Fitting an antibody to an arginine-rich helical surface

How does an antibody grip a surface crowded with arginines? Each one offers a charged tip that needs water or a polar partner, and a long stem that other side chains can lie against. Our target, a hemerythrin-like domain-containing protein from Sphingobium, mixes them with acidic and hydrophobic residues along its helices. Every structure and outcome here is computed, not measured.

The target sequence: MTDDIFRQHRVMIAAGEDLLATARRTPPARLEEIAQLRVRLAGLAMAHLKAEEETIVRPLMSSGRIDQIPGAAALIAECRAGHGAYSDHVRRWTLPAIDADRAGYAQALSQMLDQLRVMMEREERLLYWPALRLLGATPRETQAG

The starting antibody Fv: VH: QVQLVQSGAEVKKPGSSVKVSCKASGGRISRFSISWVRQAPGQGLEWMGSIYRVIGLENYAQKFQGRVTITADESTSTAYMELSSLRSEDTAVYYCARLRFHALDHWGQGTLVTVSS VL: DIQMTQSPSSVSASVGDRVTITCRASQGIYSILNWYQQKPGKAPKLLIYADKILRSGVPSRFSGSGSGTDFTLTISSLQPEDFATYYCQQEREFYTFGQGTKVEIK

Co-folded model of the target and the binder:
């Protein structure tokens, strides 16, 4: 994926909004169309988690620099909990469950997207920018400790 | 659909203060952040500050630090921007806008504030 | 502060022309740049976010490209309703706007 981790956030939200708009369509969208959009969002989420791990989390952990970013460990744990909540949402809303209650699915998806936006904003401000600044700095031989 | 409706135009004297309101409809102000952006006649856009609704935090551009206060009233779904110690160069159209994931995706109609003696 | 420099300040073009507006950041901002359109007497309107993503309802003749410090907004075939001033905005350190580019129809 050629997108940076910041654009990945926005692409994921856009994909989620497409899914939400489709779930709210009148007359009801075909279940197959909803299924395809769910698969697309899941793929984007998995690719993003991999990119985040490779670009931010693993370098901070292996370099020992995570302690130089206030609250980074707690924020990473918070992000992992958010992924668990996304997985729980997907597990609860099987295609038959969606077909039986499209309005309930749309409301649950909307709430999850709101939570995801808040999490992504916190990640960028409190983790991504500090980490990229720190990891772009001269390696360990110039830092005490 | 979110709409932001601002208070009407104001004429103020130098040294006074102005408080512009921004009422949200079609969504609750508690669910999104509000930014204030101004535009002097013939000039570009200038961000003044934002209130981040979830935790009630405010951030202000350094230029306006100490002169601007941004607040929100959940019960009336209304945000406010107050600018004190007005000068003639504060003459501008003042916009509120919904800040959603750092983009300003819905804007109020603007409020002209004229500062003249 | 991250400064955003737009060019040109204005452009006169005919309907059907390709128009390109550039925006340069004083520091790297990755892909997180937004574009706004403002018509005279109106509030600005978000066109593009994350440098390339068109907001719903924005015509496909608008496109964005770039990354890092250099970004472009392209209107592939200028229409009469595209007469406006265009602003870029960075998200990295709070928010600053470019000074604007006025597009005038000949």
């Amino acid at each position: 994926m050629t997108d940076d981790i910041f654009r990945q956030h926005r692409v994921m939200i856009a994909a989620g909004e497409d899914l939400l708009a489709t779930a709210r369509r009148t007359p009801p969208a075909r279940l197959e169309e909803i299924a395809q959009l769910r698969v697309r969002l899941a793929g984007l989420a998995m690719a993003h988690l991999k990119a985040e791990e490779e670009t931010i989390v693993r370098p901070l952990m292996s370099s020992g620099r995570i302690d130089q970013i206030p609250g980074a460990a707690a924020l990473i744990a918070e992000c992992r909990a958010g992924h668990g909540a996304y997985s729980d949402h997907v597990r609860r809303w099987t295609l038959p469950a969606i077909d039986a209650d499209r309005a309930g699915y749309a409301q649950a998806l909307s709430q999850m997207l709101d939570q995801l936006r808040v999490m992504m904003e916190r990640e960028e401000r409190l983790l991504y920018w500090p980490a990229l600044r720190l990891l772009g700095a001269t390696p360990r031989e110039t830092q005490a400790g | 659909q979110v709409q932001l409706v601002q208070s009407g135009a104001e004429v103020k004297k130098p040294g006074s203060s102005v408080k512009v309101s921004c009422k949200a409809s079609g969504g609750r102000i508690s669910r999104f952040s509000i930014s204030w952006v101004r535009q002097a006649p013939g000039q570009g856009l200038e961000w003044m500050g934002s209130i981040y609704r979830v935790i009630g935090l405010e951030n202000y551009a350094q230029k306006f630090q100490g002169r601007v206060t941004i607040t929100a009233d959940e019960s009336t779904s209304t945000a406010y921007m107050e600018l004190s110690s007005l000068r003639s160069e504060d003459t501008a159209v003042y916009y509120c806008a919904r800040l959603r994931f750092h983009a300003l995706d819905h804007w109020g109609q603007g409020t002209l504030v004229t500062v003249s003696s | 502060d991250i400064q955003m420099t737009q060019s040109p300040s204005s452009v006169s073009a005919s309907v059907g022309d390709r128009v390109t507006i550039t925006c340069r950041a004083s520091q790297g901002i990755y892909s997180i740049l937004n574009w706004y359109q403002q018509k005279p007497g109106k509030a600005p309107k978000l066109l593009i976010y994350a440098d390339k993503i068109l907001r719903s309802g924005v015509p496909s003749r608008f496109s964005g490209s770039g990354s890092g410090t250099d970004f472009t907004l392209t209107i592939s075939s200028l229409q009469p309703e595209d007469f406006a001033t265009y602003y870029c905005q960075q998200e990295r350190e709070f928010y600053t706007f470019g000074q604007g580019t006025k597009v005038e129809i000949k």

Numbering runs sequentially along each chain. Antibody residues are marked heavy-chain or light-chain, and all others belong to the target. Each variant is built on the best design so far and compared with it.

We begin in CDR-H3 with heavy-chain His102Leu, replacing a histidine that hydrogen-bonds to Arg125. Predicted affinity is higher, and the swap is kept. The leucine lies against Arg10, while heavy-chain Ser33 gains a hydrogen bond to Glu121 and heavy-chain Ile55 meets Arg125. Nonpolar contact with an arginine, along with these adjustments, seems to outweigh the lost bond.

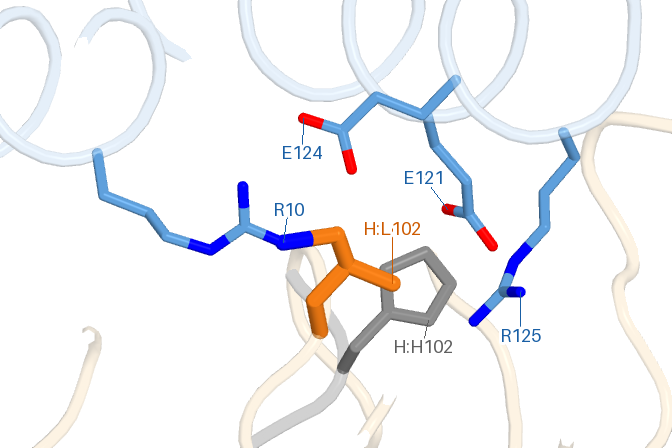
Heavy-chain His102Leu with Arg10, Glu121, Glu124 and Arg125, the old side chain in gray, the new in orange and the target in blue. Here and below, any dashes link polar atoms that lie close in one sampled model; the discussion ignores those that don't recur across predictions.

Next we pair heavy-chain Tyr52Ile with light-chain Tyr30Ile. The first tyrosine only grazes Glu121 and Arg125, while the second rests on Asp4, Phe6, Trp129 and Leu132. The variant ranks far worse, with no reliable binding pose. Removing a ring from that largely hydrophobic patch is a plausible cause, though either swap could contribute.

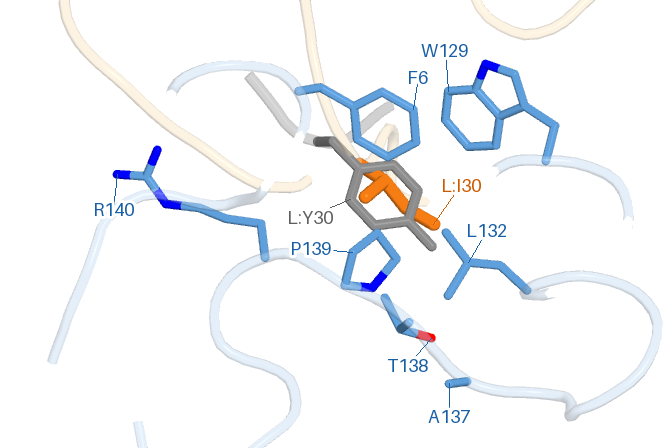
Light-chain Tyr30Ile overlaid on the earlier design's pose, near Phe6, Trp129 and Leu132.

In CDR-L1 we try light-chain Ser31Tyr and Ile32Thr. The serine hydrogen-bonds to Asp4 and the backbone of Arg7, and the isoleucine touches Arg10 and Trp129. Predicted affinity is far lower, and the model cannot place the antibody with confidence. A bulky ring may not fit where serine makes close polar contacts, but the two swaps are not separated.

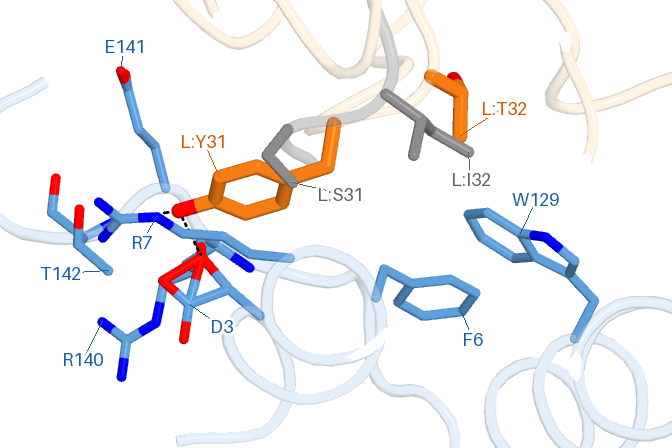
Light-chain Ser31Tyr and Ile32Thr, with Phe6, Arg7 and Trp129.

Now take heavy-chain Tyr52Trp with light-chain Arg92Gly. The tyrosine skims Glu121 and Arg125; the arginine lies on Trp129 and bonds to Arg125 through its backbone. This ranks better, and both swaps go forward. The tryptophan covers Glu121 and Arg125 and hydrogen-bonds to the glutamate. Glycine keeps the backbone bond, and light-chain Glu93 now reaches Arg125 and Trp129, although light-chain Ser31 loses its bonds to Asp4. The larger ring and the removal of a positive charge could both help.

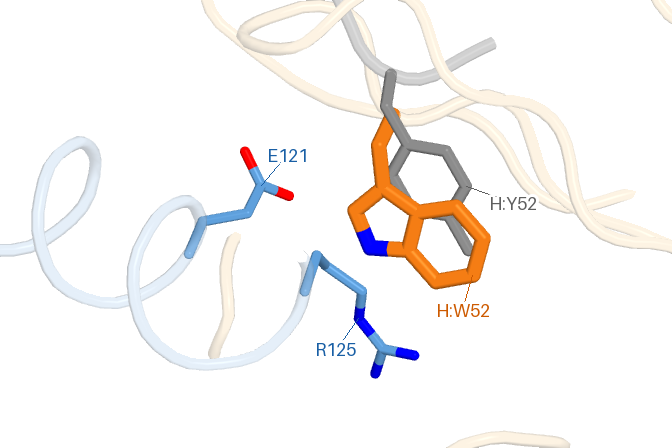
Heavy-chain Tyr52Trp beside Glu121 and Arg125.

Heavy-chain Phe101His comes with light-chain Glu91Trp. The phenylalanine sits among His9, Arg10, Ile13, Met120 and Glu124, and the glutamate forms a salt bridge with Arg10. The result ranks far worse and yields no dependable pose. Making a well-surrounded ring more polar could be costly, and so could replacing an arginine's acidic partner with a bulky neutral group.

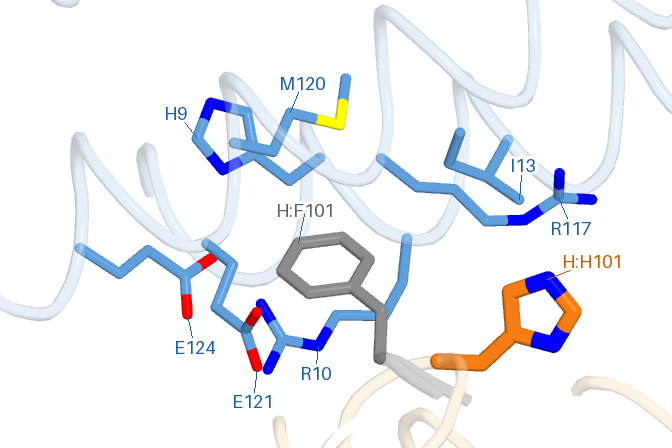
Heavy-chain Phe101His overlaid on the earlier design's pose, among His9, Arg10, Ile13, Met120 and Glu124.

Consider light-chain Gly28Thr and Tyr30Leu. The glycine makes a backbone-to-backbone hydrogen bond with Arg140, and the tyrosine spans the patch around Phe6 and Trp129. Predicted affinity is lower. Threonine finds no lasting contact, and leucine retains only Trp129, which suggests that being hydrophobic is not enough to replace the broad ring.

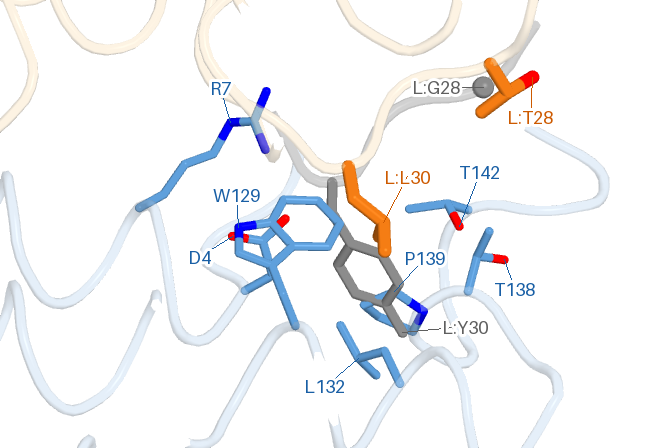
Light-chain Tyr30Leu and Gly28Thr, near Asp4, Trp129, Leu132 and Pro139.

Heavy-chain Val54Tyr replaces a valine touching Val118 and Arg122, and light-chain Tyr30Ile accompanies it at the Trp129 patch. The pair ranks worse. The new tyrosine contacts Val118 and hydrogen-bonds to Glu121, but the isoleucine makes only a backbone bond to Arg140. The added polar contacts apparently do not make up for the uncovered patch.

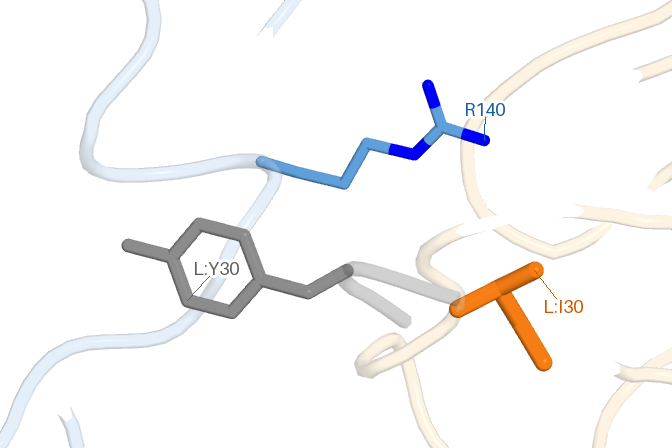
Light-chain Tyr30Ile near Arg140, with the old binder overlaid on the new pose.

We then combine light-chain Tyr30Ile, at that same patch, with heavy-chain Arg31Tyr, whose arginine has no persistent target contact. Predicted affinity is again lower. The new tyrosine reaches Asp114, while the isoleucine holds nothing steadily. With different partner swaps giving losses, suspicion increasingly falls on the missing light-chain ring.

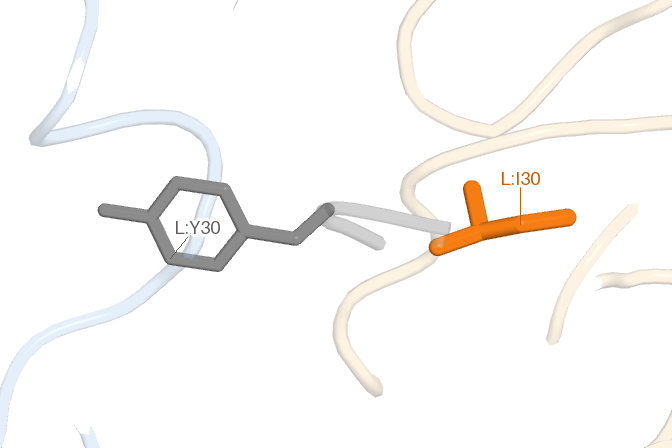
Light-chain Tyr30Ile, with the old binder overlaid on the new pose and no target residue close enough to draw.

Light-chain Tyr30Glu and Glu93Arg both alter charge. The tyrosine covers its usual patch; the glutamate touches Trp129, forms a salt bridge with Arg133 and bonds to Arg125 through its backbone. This variant ranks far worse, and no trustworthy pose emerges. Like charges may be responsible, since it would put an acid near Asp4 and an arginine near Arg133, besides removing the ring.

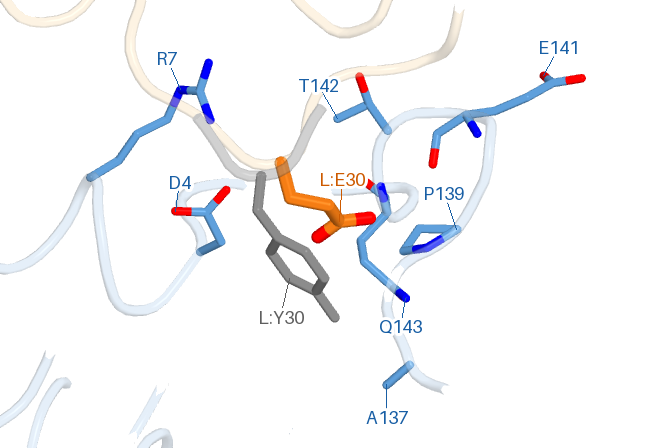
Light-chain Tyr30Glu overlaid on the earlier design's pose, near Asp4, Arg7 and Pro139.

We turn to heavy-chain Ile55Trp and light-chain Gln27Asp. The isoleucine contacts Arg122, Arg125 and Leu126, whereas the glutamine just brushes Arg140 and Glu141. Predicted affinity is about the same, so neither is adopted. Tryptophan keeps only Arg122, and aspartate touches Pro139 and bonds to the Arg140 backbone. The loss and gain may cancel, or both may be minor.

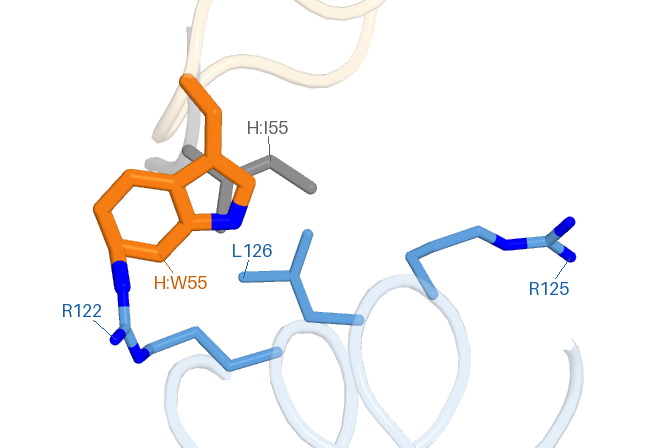
Heavy-chain Ile55Trp with Arg122, Arg125 and Leu126.

Heavy-chain Ile55Leu, on its own, changes the branching of the side chain against Arg122, Arg125 and Leu126. The ranking is essentially unchanged, and isoleucine stays. Leucine touches only Arg125, so the other contacts probably contribute little.

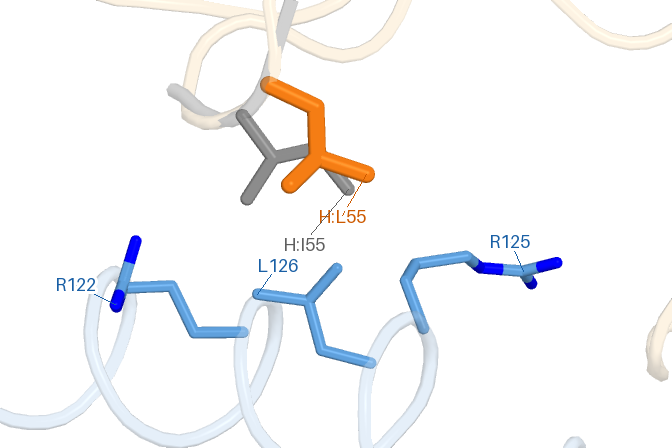
Heavy-chain Ile55Leu with Arg122, Arg125 and Leu126.

Light-chain Tyr49Phe and Asp51Glu are conservative swaps. The framework tyrosine lightly touches Ala14, and the aspartate lies against Arg7 in a salt bridge. The variant ranks worse. Phenylalanine meets Arg10 and glutamate preserves the bridge, but several contacts elsewhere disappear, including that of light-chain Ile53 with Val11. A small shift in seating may be responsible; the local contacts do not settle it.

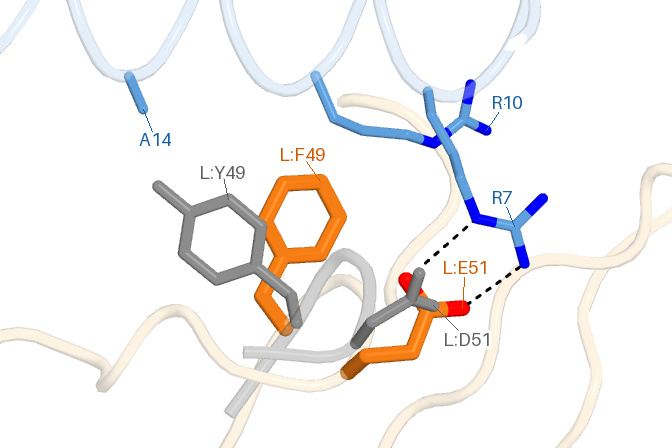
Light-chain Asp51Glu and Tyr49Phe, with Arg7, Arg10 and Ala14.

Heavy-chain Val54Ile enlarges the residue on Val118 and Arg122, while light-chain Gln27Tyr replaces the glutamine skimming Arg140 and Glu141. Predicted affinity holds level, and we keep neither. Isoleucine retains Val118, and tyrosine lies against Pro139 and Glu141. Extra contact with this target loop seems to count for little, perhaps because it is flexible.

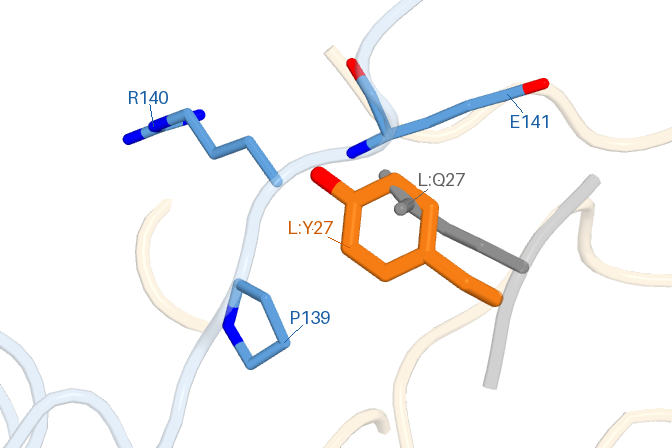
Light-chain Gln27Tyr beside Pro139, Arg140 and Glu141.

Next come heavy-chain Ser33Tyr and light-chain Ile53Val. The serine hydrogen-bonds to Glu121, and the isoleucine rests on Val11 and Ala14. Together they rank worse. Tyrosine touches Glu121 without the bond, and the shorter valine loses steady contact with the target. Either loss could explain the decline.

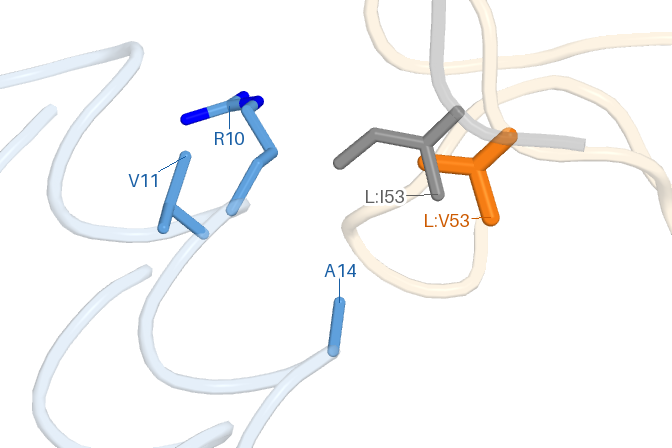
Light-chain Ile53Val with Arg10, Val11 and Ala14.

With heavy-chain Val54Pro and light-chain Gln27Glu, we revisit the valine on Val118 and Arg122 and the glutamine at the fringe of Arg140 and Glu141. The variant ranks about equally and is set aside. Proline still meets Val118, and glutamate hardly reaches Arg140. A compact nonpolar residue seems sufficient at the first position, while the new charge finds no firm partner.

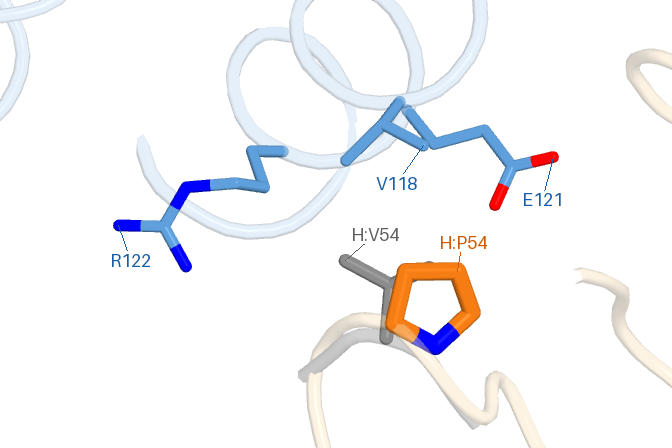
Heavy-chain Val54Pro with Val118, Glu121 and Arg122.

Now we pair light-chain Ile32Thr with Lys52Asp. The isoleucine contacts Phe6, Arg7 and Arg10, and the lysine has no stable partner. Predicted affinity is higher, and both swaps are kept. Threonine retains Phe6 and Arg10, and the aspartate forms a salt bridge with Arg7, taking over from light-chain Asp51. Light-chain Ser31 regains its backbone bond to Asp4. Reversing a positive charge near Arg7 plausibly helps, though its share is not isolated. Since threonine is tolerated here, light-chain Ser31Tyr becomes the likelier cause of the earlier loss.

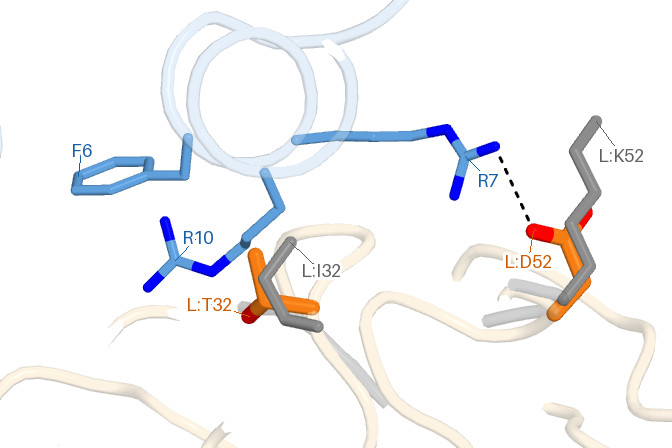
Light-chain Ile32Thr and Lys52Asp, with Phe6, Arg7 and Arg10.

Light-chain Ile29Leu and Glu93Ile replace an isoleucine grazing Pro139 and the glutamate that engages Arg125, Trp129 and Arg133. The variant ranks far worse. Leucine grazes Pro139 as before, while the new isoleucine keeps Trp129 but loses both the salt bridge and the backbone bond. Those polar losses are the likelier explanation, consistent with the earlier variant that put arginine here.

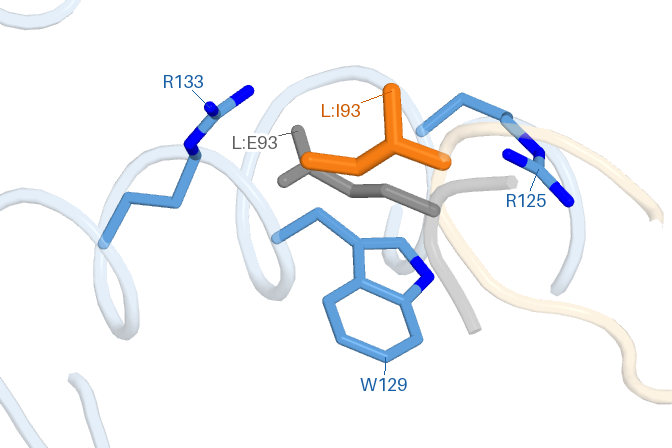
Light-chain Glu93Ile with Arg125, Trp129 and Arg133.

The best design overall carries heavy-chain Tyr52Trp and His102Leu with light-chain Ile32Thr, Lys52Asp and Arg92Gly. Its predicted affinity is far higher than that of the start, and its interface is modelled with confidence.

Its sequence: VH: QVQLVQSGAEVKKPGSSVKVSCKASGGRISRFSISWVRQAPGQGLEWMGSIWRVIGLENYAQKFQGRVTITADESTSTAYMELSSLRSEDTAVYYCARLRFLALDHWGQGTLVTVSS VL: DIQMTQSPSSVSASVGDRVTITCRASQGIYSTLNWYQQKPGKAPKLLIYADDILRSGVPSRFSGSGSGTDFTLTISSLQPEDFATYYCQQEGEFYTFGQGTKVEIK

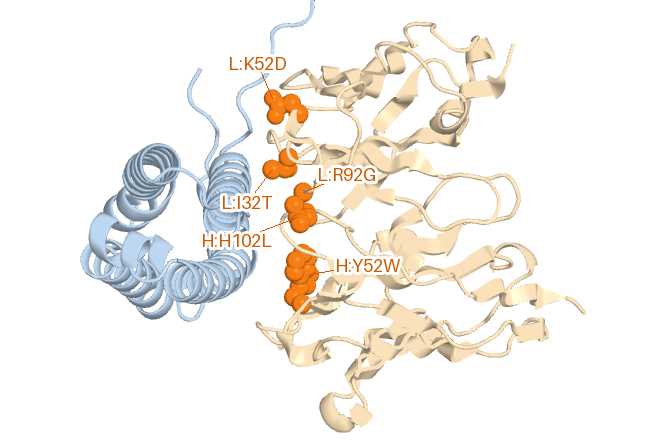
The whole final complex, with the target in pale blue, the binder in pale orange and side chains that differ from the start as orange spheres.

So what does this target want? The predictions favor aromatic rings at three places: light-chain Tyr30 across Phe6, Trp129 and Leu132, heavy-chain Phe101 among His9, Ile13 and Met120, and heavy-chain Trp52 over Glu121 and Arg125. They also favor acids facing arginines, with light-chain Asp52 at Arg7, light-chain Glu91 at Arg10 and light-chain Glu93 at Arg133. Most of this evidence comes from paired swaps, so individual contributions remain inferences.

Around those anchors, the favored designs keep small polar residues at heavy-chain 33 and light-chain 31, glycine at light-chain 92, and an isoleucine long enough to reach Val11 and Ala14 at light-chain 53. Leucine is preferred to histidine at heavy-chain 102, although it has no steady target contact in the final model. Heavy-chain 54 and 55 accept several nonpolar shapes, and light-chain 27 is permissive. The predictions argue against giving up the rings, leaving the arginines without acidic partners, placing positive charge beside them, or crowding the serine positions with bulk.